# Sequential Substitutions in an Antibody Fv Directed at a VRR-NUC Domain

Glu70 was the most distinctive residue of the site: an acidic side chain on a target helix, next to a second acid, Glu71, and approached by several heavy-chain residues at once. It belongs to the VRR-NUC domain-containing protein, the target of this section, of which the sequence below may be a single domain. Around the acidic pair lay a greasy patch (Met63, Leu66, Leu75, Ala76), the basic Lys57 on a loop, and the chain end at Phe90 and Arg92.

Target sequence: MTPEAKVKRKITAKLKEMGAYYFYPMTGGYGRSGVPDIIGCYKSRFFGIEVKAGKNKPTALQMKNLREIEEQGGLALVVNEDNVSHIEEFLR

The binder was an antibody Fv. In the starting design, heavy CDR-H3 supplied most of the contacts, with Leu102 in the greasy patch and Arg101 reaching the chain end, while light CDR-L2 lay over Lys57. Residues are numbered sequentially along each chain.

Starting design, heavy and light chains: VH: EVQLQQSGPELVKPGASVKISCKASGYPFEGFDMNWVKQSHGKNLEWIGLIKIEDDETRYNQKFKGKATLTVDKSSRTAYMELLSLTSEDSAVYYCARYSRLMRGLDVWGAGTTVTVSS VL: DIQMTQTTSSLSASLGDRVTISCRASQDLKLGLHWYQQKPDGTVNLLIFYIMWLDSGVPSRFSGSGSGTDYSLTISNLEQEDIATYFCQQSYYVPMTFGGGTKLEIK

This is the structural model for those sequences.
Amino acid sequence: MTPEAKVKRKITAKLKEMGAYYFYPMTGGYGRSGVPDIIGCYKSRFFGIEVKAGKNKPTALQMKNLREIEEQGGLALVVNEDNVSHIEEFLR
Amino acid sequence: EVQLQQSGPELVKPGASVKISCKASGYPFEGFDMNWVKQSHGKNLEWIGLIKIEDDETRYNQKFKGKATLTVDKSSRTAYMELLSLTSEDSAVYYCARYSRLMRGLDVWGAGTTVTVSS
Amino acid sequence: DIQMTQTTSSLSASLGDRVTISCRASQDLKLGLHWYQQKPDGTVNLLIFYIMWLDSGVPSRFSGSGSGTDYSLTISNLEQEDIATYFCQQSYYVPMTFGGGTKLEIK
């Protein structure tokens, strides 16, 4: 299991505990490029979460998608090992 | 276009109070916390505090408790900061700035409001 | 409070030069380090977030680096429009705190 997959599992365990609706977008090559790894809804807010391990950072395209979500009133996050425990606070 | 429009310069007497405004446009106002920053002598930047637009919850830097009061009028998309019991040490430029949860930082700033406290 | 130190308060360089501005934090900032540019007219812009990411519209001659407690902003090929004061800022701990600023002038 990759380090990023371990982080993703921790994130979804937390989202499940919170009762958030979430899914992993799959585009098959026809959808939007660089979408967040996890998309969902929590307490009437759309959210997107980009998952990283360690000091890895989002690509420019991934950041563009996250910024567009935020500018439309959604919640956008980059989550790694250092902040996964704070997900509920970020989504509140 | 995201913009924060701040009120104009203020010249005030020691012991008085002043209320400065920051009008937001071009984004979902309730989705971002509004922050205030003091700049003294054209150099030192200090975070004063924030107000959460969605529920009016405030948080203050301990140094500014009792000095600054943050409020918001959601219908006019305007945040306010009131400074109390002014002294010459309060003479500064005051900025409003919105906080981006994505960037964990202040991504859009107002142009600043100069407050001058004259003896 | 987290102390942010920019030991160089002013700096002069020539057009086309490569300039590096340093910032030291009293604790590890866990990616919560940002750089702001303040133009002579007082306008403040976010330049770099998460240590190294350029904000939209920022020229590629700007770059950021660092980790732990030591951070830097580099401007390559200095241009006239880069005359400004540059502030580092941490946003991981409350209260948010800023470095003292480094004023950049072009000879």

No molecule described here was made or tested; the structures and the effects on binding are all computed. Each step was compared with the working design, meaning the best design so far.

1. Alanine in place of heavy Arg104 together with lysine in place of light Trp53, on the target: probable impairment, and a large one. The working design stayed as it was. Arg104, in CDR-H3, had rested against Phe90, and Trp53, in CDR-L2, had covered Lys57 and Pro58. The altered complex could not be placed reliably, so its contacts could not be compared. Setting a lysine beside Lys57 probably added repulsion, although the two changes were not separated.

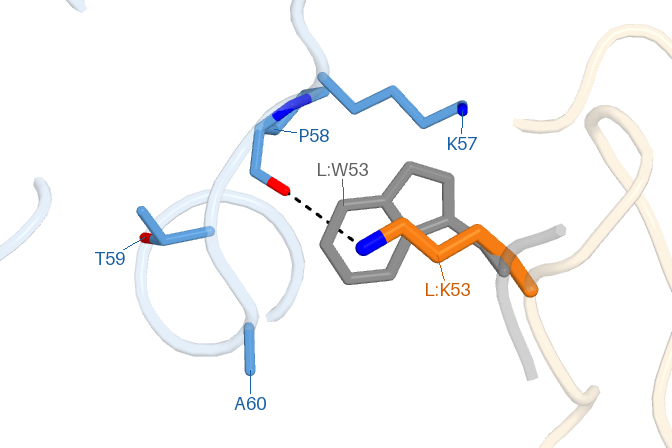
Close-up of lysine in place of light Trp53, with the old side chain in gray, the new one in orange and target residues, including Lys57 and Pro58, in blue. Dashes in these pictures mark polar contacts in a single prediction; the description keeps to bonds found in a majority of the models.

2. If we introduce aspartate in place of heavy Arg101 and serine in place of heavy Arg104, what we will see is much looser binding, according to the prediction. Neither change was kept. Both residues lie in CDR-H3. The Arg101 side chain had hydrogen-bonded to the backbone of Phe90 and Arg92 and lain against Leu75, while its own backbone bonded to Glu70. No trustworthy placement was obtained for the variant. An acid so near Glu70 was probably unwelcome, but the loss belongs to the pair.

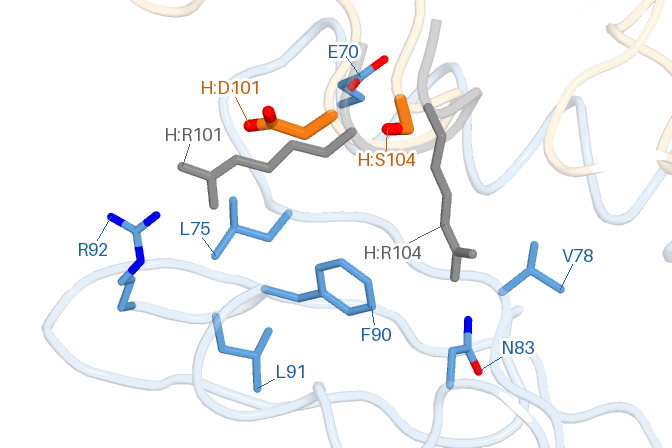
Close-up of aspartate in place of heavy Arg101 and serine in place of heavy Arg104, with Glu70, Leu75, Phe90 and Arg92 among the target residues drawn.

3. If lysine is put in place of heavy Arg98, the binder is predicted to bind the target worse. The arginine was therefore retained. From CDR-H3 it had formed a salt bridge with Glu71. Lysine keeps the positive charge, yet the model gave no dependable position for the complex. Arginine can offer more hydrogen bonds to an acid than lysine can, which may account for the decline.

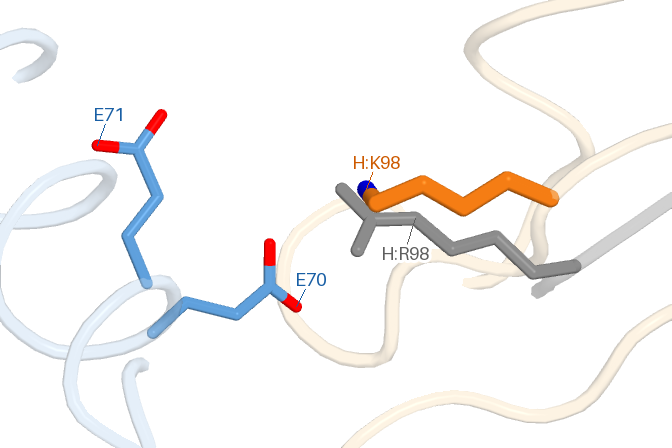
Close-up of lysine in place of heavy Arg98, with target residues Glu70 and Glu71.

4. The variant with aspartate in place of light Met52 gains affinity, by a large predicted margin. It became the working design. Met52, in CDR-L2, had only lain against Lys57, whereas Asp52 formed a salt bridge with it. The likely reason is the pairing of opposite charges. Elsewhere, heavy Glu54 and Arg59 gained salt bridges with Arg45 and Glu89, while light Asp55 lost its salt bridge with Arg67 and light Phe49 its contact with Met63.

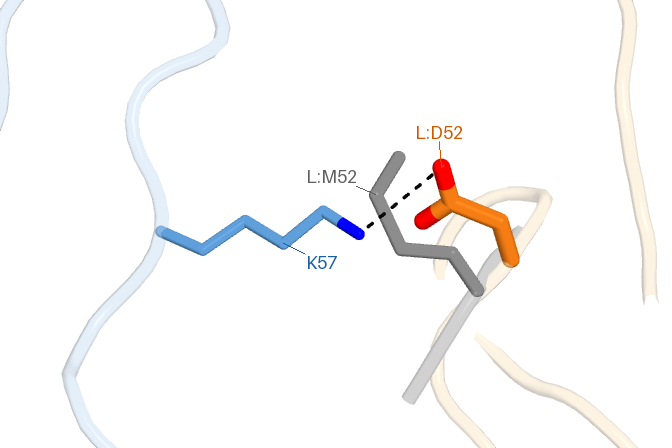
Close-up of aspartate in place of light Met52, with target residue Lys57.

5. Phenylalanine in place of light Leu54, on the target: probable wash. The working design was left unchanged. Leu54, in CDR-L2, had merely grazed Arg67, and the phenylalanine held no lasting contact with the target. Light Phe49 returned to Met63 and light Trp53 reached Val78, without a predicted benefit. A side chain that hardly meets the target probably has little influence on it.

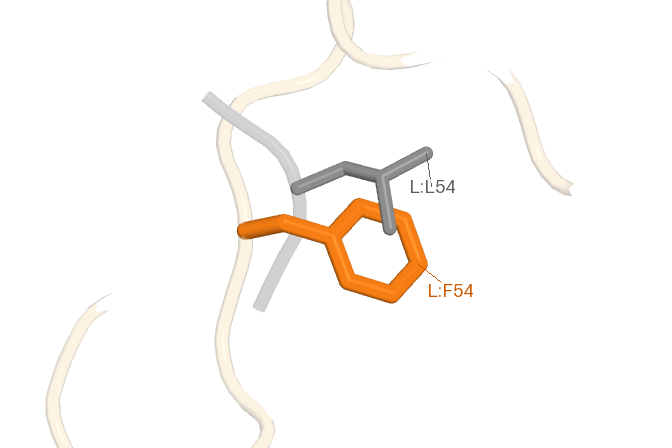
Close-up of phenylalanine in place of light Leu54, with no target residue close enough to be drawn.

6. If we introduce histidine in place of heavy Phe32 and glutamate in place of light Trp53, what we will see is looser binding, as modelled. Both changes were dropped. In CDR-H1, His32 still lay against Glu70, as Phe32 had. In CDR-L2, Trp53 had covered Lys57, Pro58 and Met63, but Glu53 kept only Lys57, and no salt bridge appeared there despite the opposite charges. The lost nonpolar cover is a plausible cause, though the changes were made together.

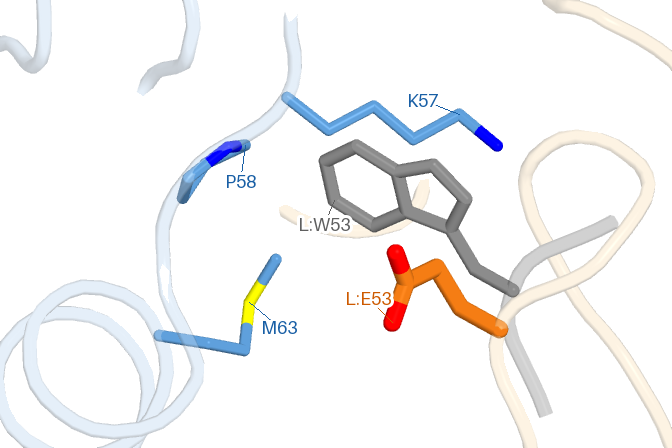
Close-up of glutamate in place of light Trp53, with target residues Lys57, Pro58 and Met63.

7. If aspartate is put in place of heavy Tyr27 and tyrosine in place of heavy Phe32, the binder is expected to bind the target about equally well. The pair was not carried forward. Both positions are in CDR-H1. Residue 27 only brushed Glu71 before and after, and Tyr32 lay against Glu70 just as Phe32 had. Keeping an aromatic ring at position 32 probably preserved that contact. The backbone hydrogen bond from heavy Arg101 to Glu70 was lost, with no clear predicted cost.

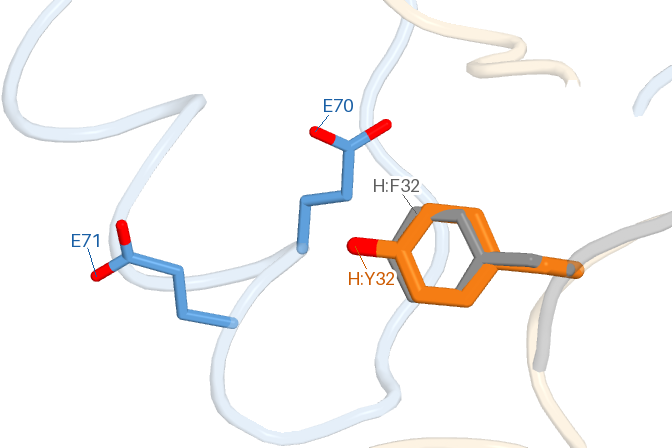
Close-up of tyrosine in place of heavy Phe32, with target residues Glu70 and Glu71.

8. The variant with glycine in place of heavy Ser100 loses affinity, and the predicted loss is large. Ser100 was retained. It sits in CDR-H3, where it had hydrogen-bonded to Glu70. Glycine has no side chain with which to replace the serine hydroxyl, and this probably explains much of the effect. The variant's own placement was not dependable, so its remaining contacts could not be read.

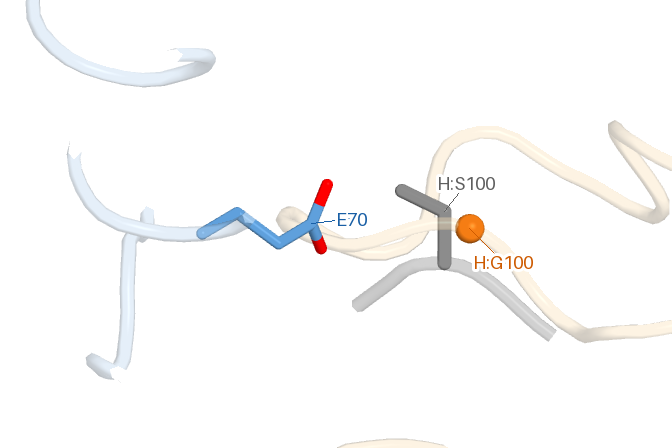
Close-up of glycine in place of heavy Ser100, laid onto the earlier design's pose, with target residue Glu70.

9. Valine in place of light Leu31 together with serine in place of light Tyr92, on the target: probable wash. The working design stood. Leu31, in CDR-L1, had grazed Asn80, and Tyr92, in CDR-L3, had grazed Asp82; neither replacement kept a lasting contact. Both side chains had contributed little, which may be why their loss mattered little. Other contacts were exchanged: heavy Arg59 lost its salt bridge with Glu89, while light Asp52 added a backbone hydrogen bond to Lys57.

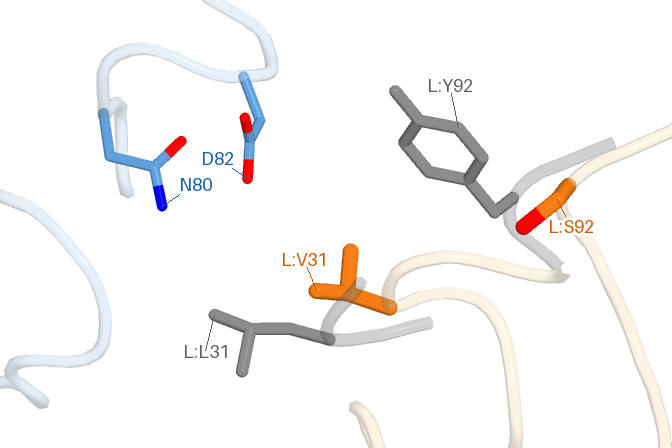
Close-up of valine in place of light Leu31 and serine in place of light Tyr92, with target residues Asn80 and Asp82.

10. If we introduce tyrosine in place of heavy Lys52 and arginine in place of heavy Met103, what we will see is tighter binding, by prediction. Both changes entered the working design. In CDR-H2, Lys52 had placed a like charge near Arg92; Tyr52 instead lay against Arg92 and hydrogen-bonded to Glu89. In CDR-H3, Met103 had only brushed Arg67, whereas Arg103 formed a salt bridge with Glu70. Better matched charges probably helped, but this step could not divide the gain between the two.

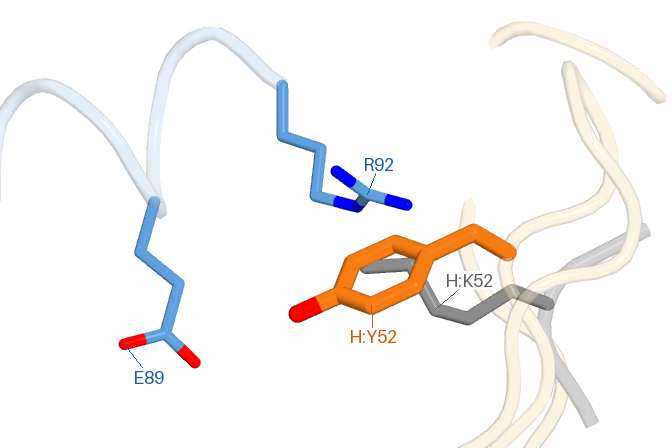
Close-up of tyrosine in place of heavy Lys52, with target residues Glu89 and Arg92.

11. If glycine is put in place of heavy Arg101 and leucine in place of light Tyr50, the binder is predicted to bind the target much worse. Neither change was adopted. Gly101 kept a backbone hydrogen bond to Glu70 but gave up the contact with Leu75 and the side-chain hydrogen bonds to the backbone of Phe90 and Arg92. In CDR-L2, Tyr50 had just touched Val78, and Leu50 held nothing lasting. The missing arginine side chain is the likelier cause, though the pair was not separated.

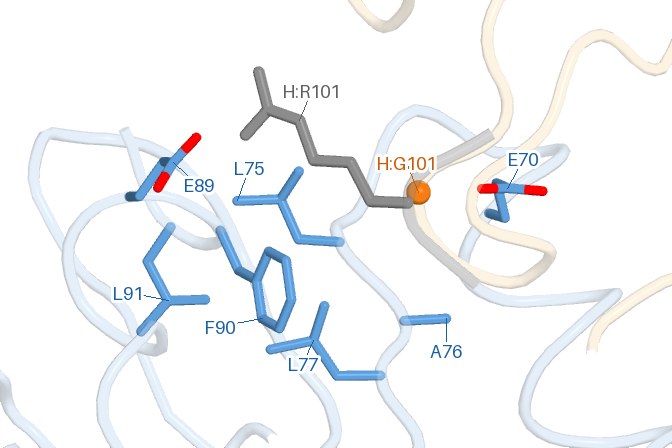
Close-up of glycine in place of heavy Arg101, with Glu70, Leu75 and Phe90 among the target residues drawn.

12. The variant with methionine in place of heavy Tyr52 loses affinity, according to the model. Tyr52 was kept. Methionine still lay against Arg92 from CDR-H2, but the hydrogen bond to Glu89 was gone, probably because its side chain is much less suited to forming one. Heavy Asp55 also lost its salt bridge with Arg92. New contacts, including a salt bridge between heavy Arg98 and Glu71, did not offset the predicted decline.

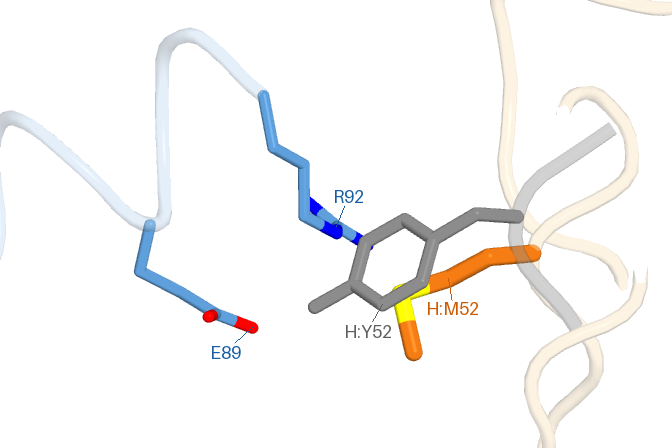
Close-up of methionine in place of heavy Tyr52, with target residues Glu89 and Arg92.

13. Isoleucine in place of light Trp53 together with histidine in place of light Tyr92, on the target: probable improvement. Both were carried into the working design. In CDR-L2, Trp53 had touched Lys57, Pro58 and Val78, while Ile53 kept only Lys57. In CDR-L3, His92 still lay against Asp82 but lost the hydrogen bond that Tyr92 had made to its backbone. Light Leu31 gained contact with Lys57, and heavy Glu30 a backbone hydrogen bond to Arg45. These mixed exchanges do not clearly explain the gain.

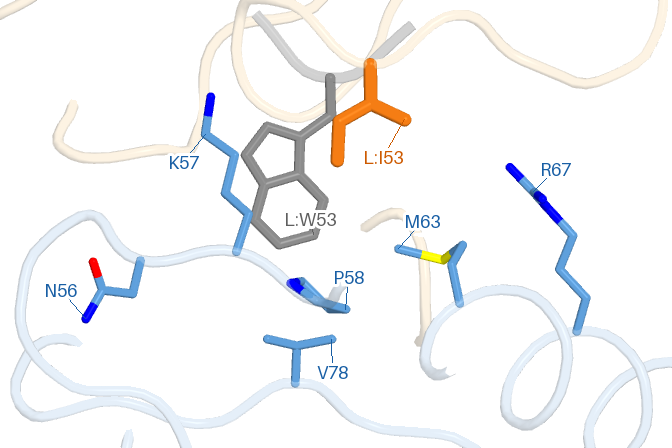
Close-up of isoleucine in place of light Trp53, with Lys57, Pro58, Met63 and Val78 among the target residues drawn.

14. If we introduce tyrosine in place of heavy Phe32 and leucine in place of light Ile53, what we will see is steady binding, as computed. The working design was not altered. Tyr32 lay against Glu70 and Leu53 against Lys57, as their predecessors had. Each replacement was close in character to the original, aromatic for aromatic and aliphatic for aliphatic, which probably explains the similar result.

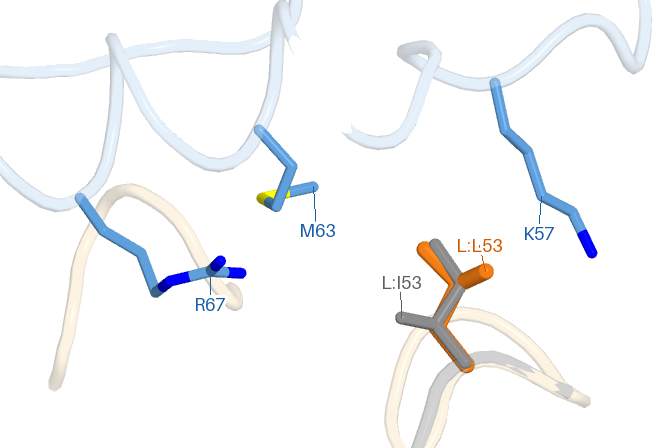
Close-up of leucine in place of light Ile53, with target residues Lys57, Met63 and Arg67.

15. If lysine is put in place of heavy Arg101 and threonine in place of light Ile53, the binder is expected to bind the target worse. Both were set aside. Lys101 preserved the side-chain hydrogen bonds to the backbone of Phe90 and Arg92, and lay against Leu77 and Phe90 rather than Leu75. Thr53 scarcely met Lys57. The smaller, more polar threonine may have given poorer cover, but the share of each change is unknown.

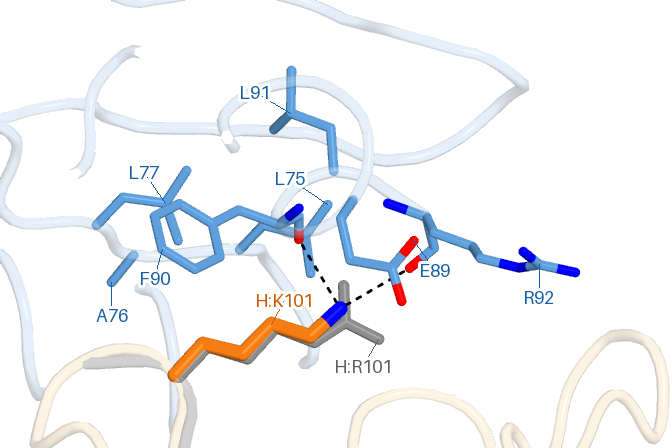
Close-up of lysine in place of heavy Arg101, with Leu75, Leu77, Phe90 and Arg92 among the target residues drawn.

16. The variant with glycine in place of heavy Tyr52 and proline in place of light Leu54 loses affinity, by prediction. The working design remained. Tyr52 had hydrogen-bonded to Glu89 and lain against both Glu89 and Arg92; Gly52 only skimmed Arg92. Light residue 54 had no lasting contact in either form. Loss of the tyrosine side chain is the more visible explanation, although an effect of proline on the loop cannot be excluded.

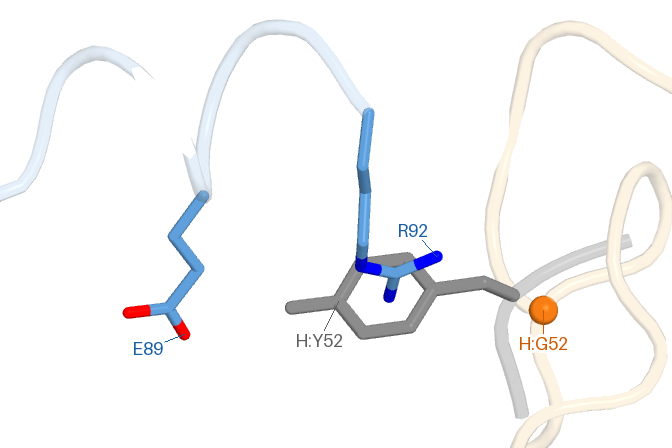
Close-up of glycine in place of heavy Tyr52, with target residues Glu89 and Arg92.

17. Threonine in place of heavy Arg101, on the target: probable impairment. Arg101 was retained. Thr101 lay against Leu77 and made a backbone hydrogen bond to Glu70, but the side-chain hydrogen bonds to the backbone of Phe90 and Arg92 were lost. The shorter side chain probably could not replace them. Heavy Tyr52 and Glu57 also lost their contacts with Glu89 and Arg92, respectively.

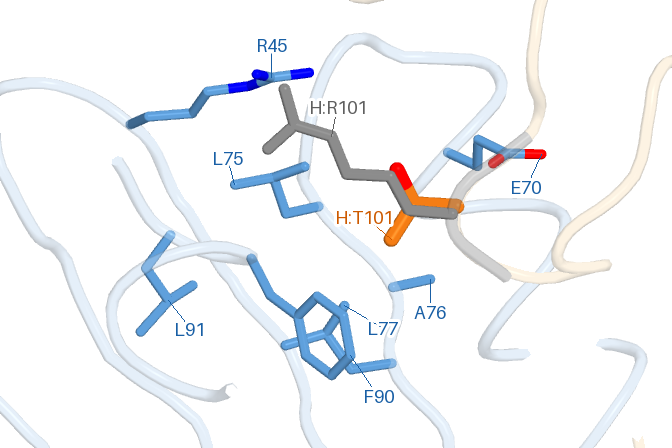
Close-up of threonine in place of heavy Arg101, with Glu70, Leu75, Leu77 and Phe90 among the target residues drawn.

18. If we introduce phenylalanine in place of heavy Gly31, what we will see is much looser binding, according to the prediction. The glycine stayed. In CDR-H1 it had only skimmed Arg45, Gly73 and Leu75. Phe31 lay firmly against Arg45 and Gly73 and added a backbone hydrogen bond to Arg45, so the contacts at this position do not explain the loss. Crowding by the large ring is possible. Heavy Leu102 also lost its contact with Glu70.

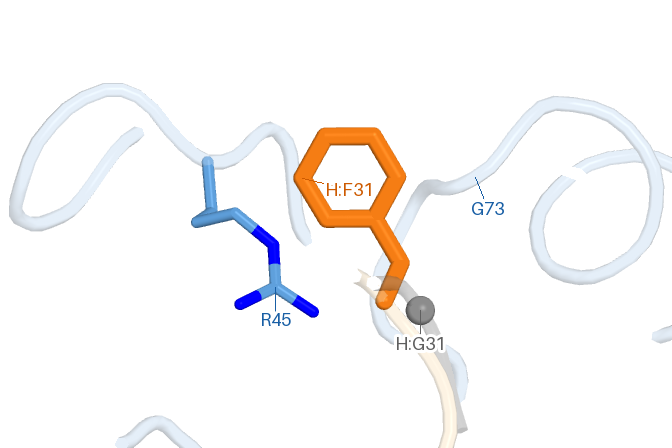
Close-up of phenylalanine in place of heavy Gly31, with target residues Arg45 and Gly73.

The best design overall was therefore the one reached with isoleucine at light 53 and histidine at light 92. It also carried aspartate at light 52, tyrosine at heavy 52 and arginine at heavy 103, and was predicted to bind far better than the starting design.

Final design, heavy and light chains: VH: EVQLQQSGPELVKPGASVKISCKASGYPFEGFDMNWVKQSHGKNLEWIGLIYIEDDETRYNQKFKGKATLTVDKSSRTAYMELLSLTSEDSAVYYCARYSRLRRGLDVWGAGTTVTVSS VL: DIQMTQTTSSLSASLGDRVTISCRASQDLKLGLHWYQQKPDGTVNLLIFYIDILDSGVPSRFSGSGSGTDYSLTISNLEQEDIATYFCQQSHYVPMTFGGGTKLEIK

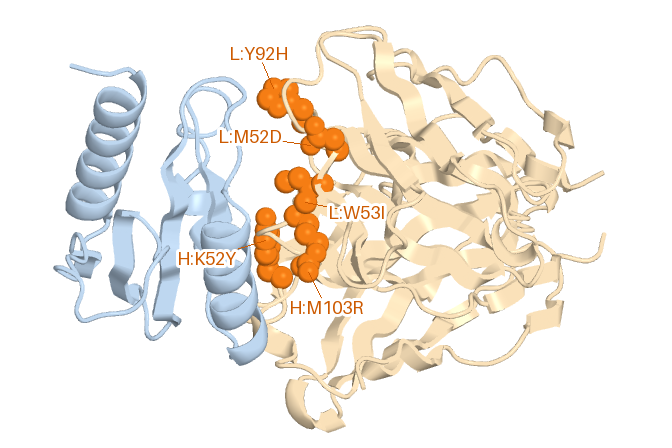
The whole final complex, with the target in pale blue, the binder in pale orange and the side chains that differ from the start as orange spheres.

Taken together, the predictions favor a binder that answers each charge on this target with its opposite and keeps nonpolar cover between them. The clearest single lesson is light position 52, where an acid facing Lys57 was strongly favored over methionine. At heavy 100, serine should be kept for its hydrogen bond to Glu70. Heavy 101 calls for arginine: threonine alone was predicted to be worse, and aspartate, glycine and lysine all declined in company with other changes. Heavy 52 favors tyrosine, which meets both Glu89 and Arg92; methionine alone fell short, and glycine did so alongside a second change.

Other preferences are less certain. Arginine at heavy 103 suits Glu70 but was never tested apart from Tyr52. An aromatic residue at heavy 32 appears sound, since tyrosine twice matched phenylalanine in paired changes. Light 53 seems to want an aliphatic side chain, with isoleucine and leucine similar, while lysine, glutamate and threonine each accompanied a decline. Histidine at light 92 is supported only as part of a pair. Heavy 98 favored arginine over lysine, although its salt bridge with Glu71 was not a constant feature.

The predictions advise against bulk at heavy 31, against acid near Glu70, and against extra positive charge near Lys57 or Arg92 unless an acid is there to receive it. Light 54 offers little direct contact, and effort is better spent elsewhere.